# Variants of a minibinder against the DED domain of CASP8 and FADD-like apoptosis regulator

The target is the DED domain of CASP8 and FADD-like apoptosis regulator from *Pongo abelii*.

Target sequence: MSAEVIHQVEEALDTDEKEMLLFSCRDVAIDVVPPNVRDLLDILRERGKLSVGDLAELLYRVRRFDLLKRILK

Starting binder sequence: SNSLAQKAQEAENAEDAENLMDVIDIMLEKMTPKDRKKVLKKMKKPRKALKKAKTPRQALQAALSMFHIVFKAWKSNPKLADALLAA

Modelled complex:
């Protein structure tokens, strides 16, 4: 998944959605909680843990089905 | 009578249900006929619930149930996931 897709998703999320996403990822295998969504997504991508399916699951959890539709087109 | 906040929530639920059904349609379209037939069989109950839904919340709940079934099948199919990444 490209950095441009990550940037577009991060830019489209509001503050509350970002907070929900960070909260949801506390239970994912991440030892250190990053300060923001961009760092979280970058860490997951670097570790090979951010597939399209993983991003789709995160967007589903924050109920951004419009963004989910966009990344699956 | 409903409050403005309650009406706004129902409008949001209706929009969410519509977008989620579009996602389900995209995912079904990208499946093989065999996988699609299998998934459609599994989602018969929530699809019936969607047809009977009287509120946007009920429609969204049904759509979420349908999505869970499709997404589970989609995640278990690496060729489908690869095709979506290529787009």
């Amino acid at each position: 998944m490209s950095a441009e897709v990550i940037h577009q998703v991060e830019e489209a999320l509001d503050t509350d959605e970002k907070e929900m996403l960070l909260f949801s990822c506390r239970d994912v295998a991440i030892d250190v909680v990053p300060p923001n969504v961009r760092d979280l997504l970058d860490i997951l991508r670097e570790r090979g843990k951010l597939s399209v399916g993983d991003l789709a699951e995160l967007l589903y959890r924050v109920r951004r089905f419009d963004l989910l539709k966009r990344i699956l087109k | 009578s409903n409050s403005l906040a309650q009406k706004a929530q129902e409008a949001e639920n209706a929009e969410d249900a519509e977008n989620l059904m579009d996602v389900i349609d995209i995912m079904l379209e990208k499946m093989t006929p065999k996988d699609r037939k299998k998934v459609l069989k599994k989602m018969k109950k929530p699809r019936k619930a969607l047809k009977k839904a009287k509120t946007p919340r009920q429609a969204l709940q049904a759509a979420l149930s349908m999505f869970h079934i499709v997404f589970k099948a989609w995640k278990s199919n690496p060729k489908l996931a690869d095709a979506l990444l290529a787009a």

Every structure and outcome below reflects a computational prediction of the interface, not a laboratory measurement.

## V23L and I26E

In binder helix 1, V23 rests against target L68 and K69, and I26 against target L72 and K73. The mutant's predicted interface is worse than that of the starting design, which is retained. No reliable pose emerges. A charge beside target L72 may be unfavorable, or leucine may fit poorly, but the two effects cannot be separated.

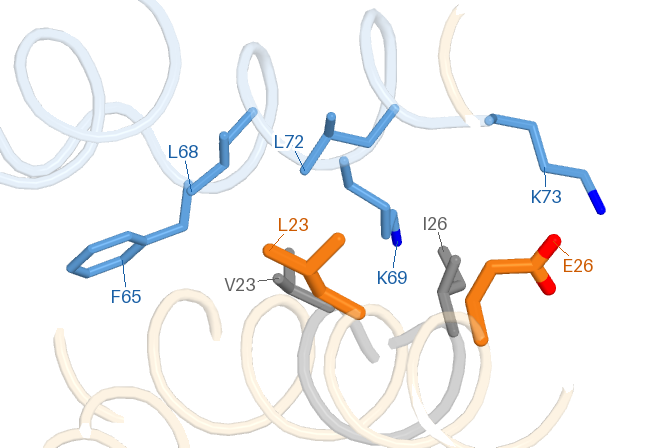
V23L and I26E near target F65, L68, K69, L72 and K73, with old side chains gray, new ones orange and target residues blue. Dashes in these pictures mark polar contacts in a single prediction; only those that persist from model to model count as bonds in the text.

## E18S and L85N

Binder E18 has no stable target contact, while L85, in the C-terminal loop, lies against target V52. This mutant is predicted to be a slightly stronger binder than the start, and both edits are carried forward. N85 hydrogen-bonds to the backbone of target V52 and G53, S18 makes no lasting contact, and binder W74 loses target V52. The new bonds may explain the gain, although neither edit is tested alone.

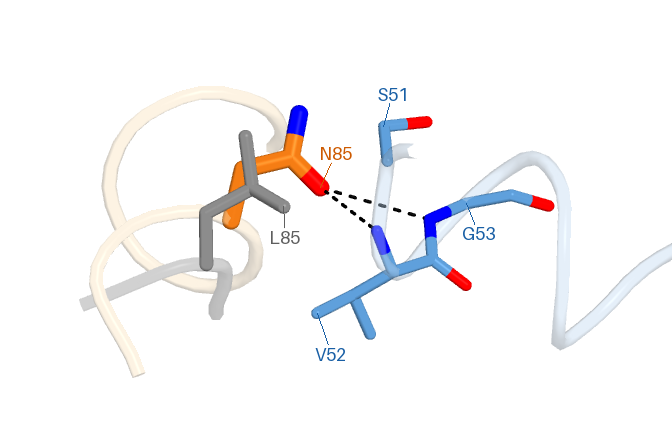
L85N beside target S51, V52 and G53, with the old binder overlaid on the new pose.

## L60W and K75R

In binder helix 3, L60 grazes target R63 and F65, and K75 forms a salt bridge with target E57. Predicted binding after these edits is essentially unchanged, so neither is kept. W60 lies against target R63, while R75 touches target G53 and pairs with both D54 and E57. Binder N13 and D16 also engage target R63, but N85 loses its bond to target V52. The added contacts bring no evident benefit.

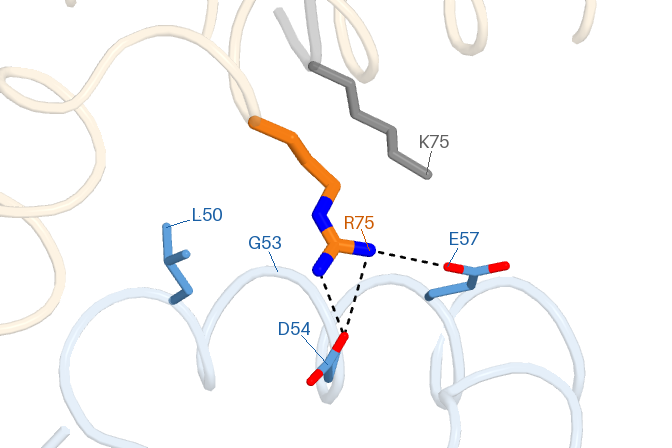
K75R with target L50, G53, D54 and E57.

## V70I and N85P

Binder V70 makes no persistent contact, and N85 bonds to the backbone of target V52 and G53. Swapping in isoleucine and proline is expected to leave an about equally good binder, and the edits are set aside. I70 still has no steady partner, P85 meets target L72 and K73, and binder L64 loses target Y60. Proline cannot donate hydrogen bonds, so nonpolar packing may simply replace them.

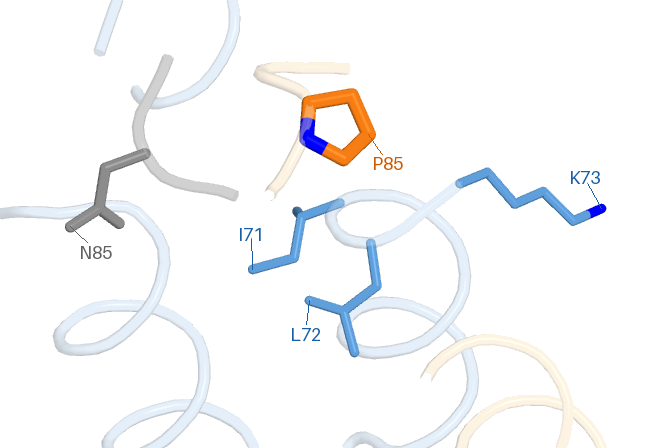
N85P near target I71, L72 and K73, with the old binder overlaid on the new pose.

## D22Y and W74H

Binder D22 forms a salt bridge with target K69, and W74 covers target G53. The mutant is predicted to engage the target far less tightly than the best design so far and is dropped. Its pose is too uncertain to assign contacts. Losing a charge pair while shrinking a large nonpolar ring could be costly, but either edit might dominate.

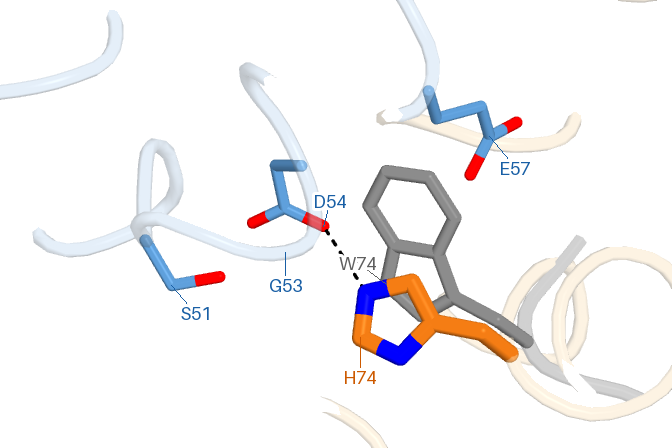
W74H among target S51, G53, D54 and E57, with the old binder overlaid on the new pose.

## F71V

F71, in binder helix 3, leans on target E57. The modelled interface with valine is better than that of the best design so far, and the edit is kept. The pose shifts: V71 contacts target G53 and E57, and binder E12 and E15 form salt bridges with target R63. Some contacts lapse, including that of binder F67 with target L68. The smaller side chain probably lets the helix settle more comfortably against the target.

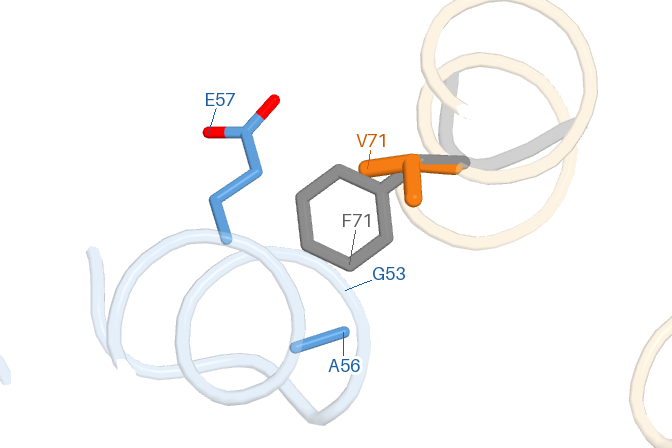
F71V facing target G53, A56 and E57, with the old binder overlaid on the new pose.

## D16L and A87Q

D16, in binder helix 1, touches target F65 and pairs with R63, while terminal A87 has no regular partner. This mutant is computed to be about as effective as the best design so far and is not adopted. L16 contacts both target residues, and Q87 bonds to the backbone of target K73. Binder positions 12, 15 and 16 lose their salt bridges to target R63, perhaps offsetting the new interactions.

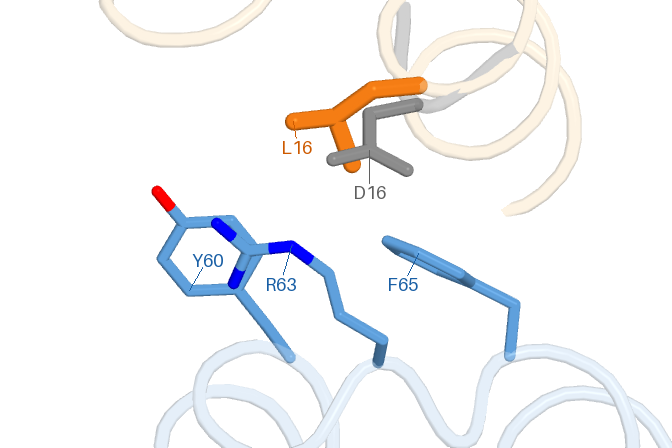
D16L beside target Y60, R63 and F65.

## V23Y and L80R

Binder V23 sits against target L68 and K69, and loop residue L80 only brushes target V52. Predicted binding after these edits is greatly reduced, and both are discarded. No dependable pose is obtained. Both mutants that enlarge position 23 fare worse, suggesting limited room there, although each carries a second edit.

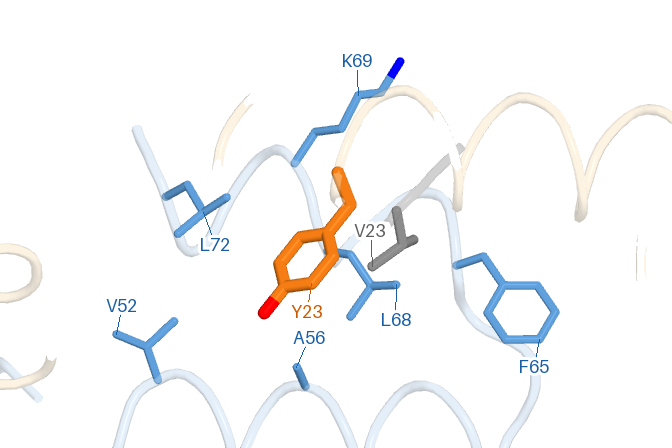
V23Y with target V52, A56, F65, L68, K69 and L72.

## D16E and K75N

Binder D16 pairs with target R63, while K75 now forms salt bridges with target D54 and E57. Introducing these edits is expected to weaken the binder, so the best design so far stands. E16 retains its salt bridge, and N75 hydrogen-bonds to target S51, D54 and the G53 backbone. Neutral bonds may be a poor substitute for a positive charge at this acidic patch, though binder E12 and E15 also lose target R63.

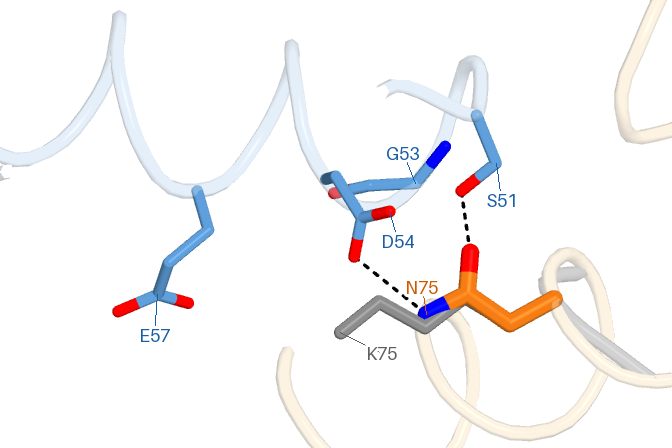
K75N near target S51, G53, D54 and E57.

## D16L and L64E

Binder D16 contacts target R63 and F65, and L64, in helix 3, rests on target Y60. The binder bearing both edits is predicted to engage the target more tightly than the best design so far, and it takes that place. L16 lies against target R63 and F65. E64 keeps the contact with target Y60, hydrogen-bonds to it and forms a salt bridge with target R63.

Because D16L gives no gain alongside A87Q, E64 plausibly matters here. It may supply the charge partner that target R63 loses at binder positions 12, 15 and 16, so the edits could be cooperating.

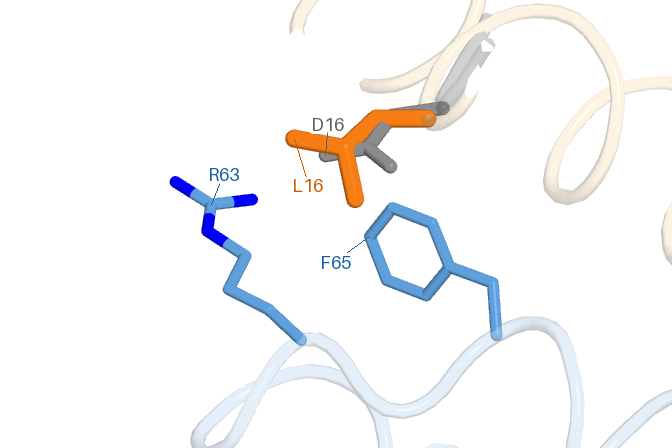
D16L against target R63 and F65, with the old binder overlaid on the new pose.

## A86N

A86, in the binder's terminal loop, scarcely reaches target S2. The mutant's predicted interface is about equal to that of the best design so far, which is retained. N86 remains just as peripheral. Binder N85 gains a bond to the backbone of target K73 while binder D82 loses one to target M1, possibly an even exchange.

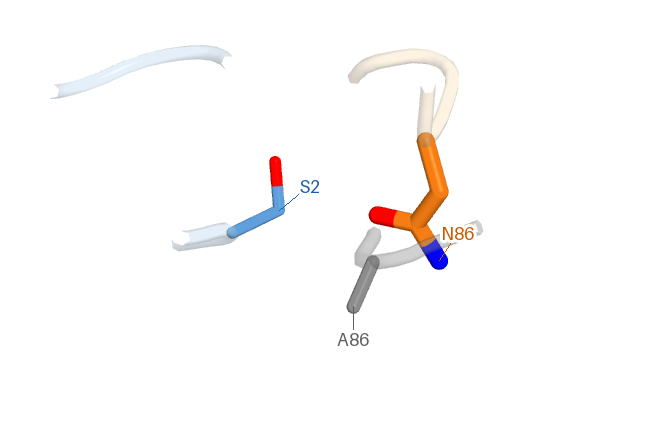
A86N near target S2, with the old binder overlaid on the new pose.

## N85P and A86N

Binder N85 and A86 both make only glancing contact with target S2. This mutant is modelled as a slightly stronger binder than the best design so far, and both edits are carried forward. P85 settles against target L72 and K73, whereas N86 has no stable contact.

Since A86N alone changes little, proline probably provides the gain. Its earlier neutral result with V70I may differ because N85 then had backbone hydrogen bonds to give up.

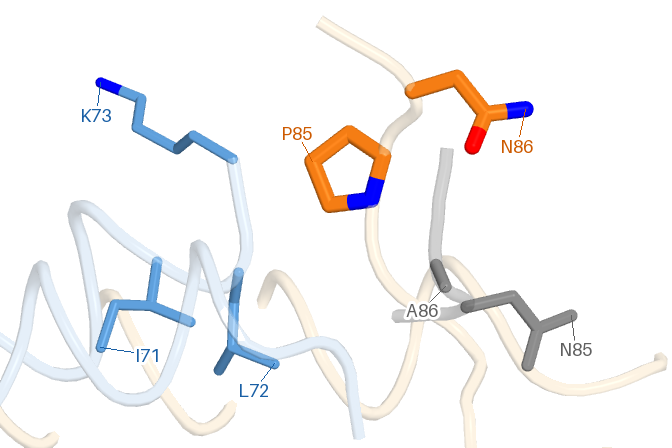
N85P and A86N with target I71, L72 and K73, with the old binder overlaid on the new pose.

## E12R and W74I

Binder E12 now lacks a steady partner, and W74 touches target V52. Computed binding after these edits is about the same, and neither is kept. R12 and I74 only skim target R63 and G53, respectively. Binder A87 gains target M1 and V52, while binder A81 and D82 lose their hydrogen bonds. Tryptophan thus seems dispensable in this background, perhaps because the loop adjusts.

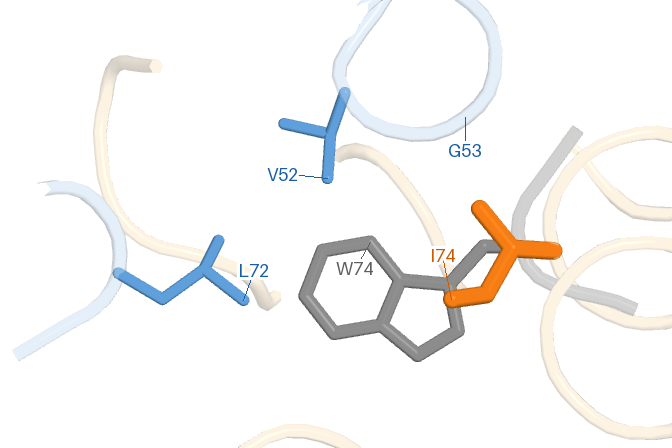
W74I beside target V52, G53 and L72.

## D22Q

Binder D22 lies against target K69 in a salt bridge. Swapping in glutamine is expected to leave an equally good binder, so aspartate stays. Q22 keeps the packing and hydrogen-bonds to the lysine, suggesting that a neutral polar partner suffices. Charge loss alone is therefore an unlikely explanation for the large drop with D22Y and W74H.

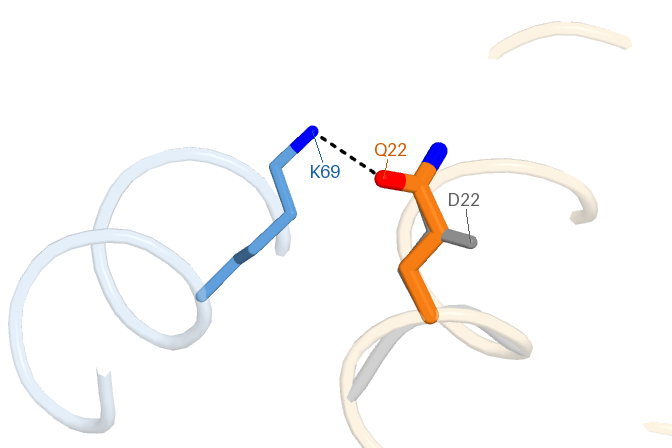
D22Q next to target K69.

## M27Y and D82Y

M27, in binder helix 1, contacts target L72, and loop residue D82 bonds to the backbone of target M1. The mutant is predicted to engage the target far less tightly than the best design so far and is rejected. Y27 touches target V52 and L72, while Y82 meets target L50 and S51 and bonds to the G48 backbone. Binder L84 loses target L72. The bulky rings may disturb the loop's fit, but the contacts do not clearly explain so large a drop.

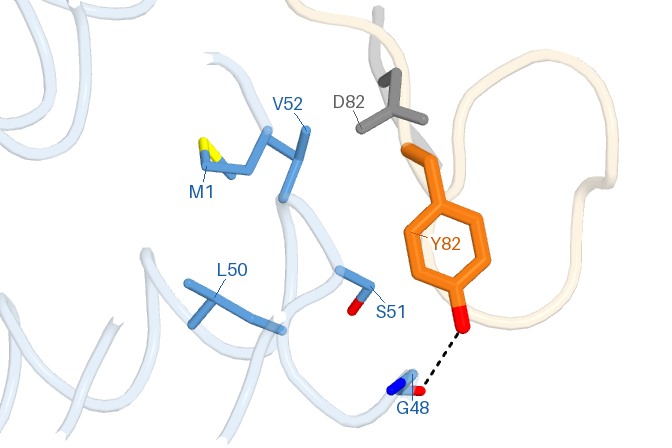
D82Y among target M1, G48, L50, S51 and V52.

## The final design and what the predictions favor

The best design overall carries D16L, E18S, L64E, F71V, L85P and A86N relative to the start. It is predicted to bind far better, with a confidently modelled interface.

Final binder sequence: SNSLAQKAQEAENAELASNLMDVIDIMLEKMTPKDRKKVLKKMKKPRKALKKAKTPRQALQAAESMFHIVVKAWKSNPKLADALPNA

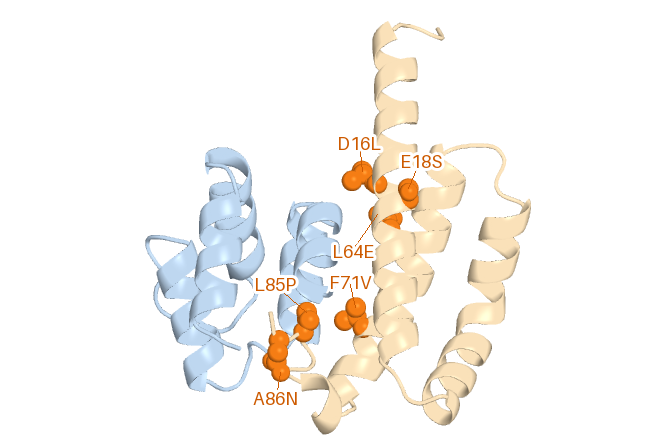
The final complex, with the target pale blue, the binder pale orange and side chains that differ from the start as orange spheres.

On binder helix 1, the predictions favor nonpolar side chains of moderate size: L16 and L20 on target F65, V23 on target L68, and I26 and M27 on target L72. Binder N19 and either aspartate or glutamine at 22 give target K69 polar partners.

On helix 3, they favor glutamate at 64 beside target Y60 and R63, a compact valine at 71 over target G53 and E57, and a positive charge at 75 facing target D54 and E57. Binder F67 and H68 also contact target Y60 but are not varied. In the binder loop, A81 and D82 bond to the target backbone, L84 fills a nonpolar patch formed by target M1, V5, V52, I71 and L72, and proline is mildly preferred at 85.

The predictions disfavor phenylalanine at 71. With less certainty, because the edits come in pairs, they also argue against larger residues at 23, glutamate at 26, tyrosine at 22, 27 or 82, histidine at 74, asparagine at 75 and arginine at 80.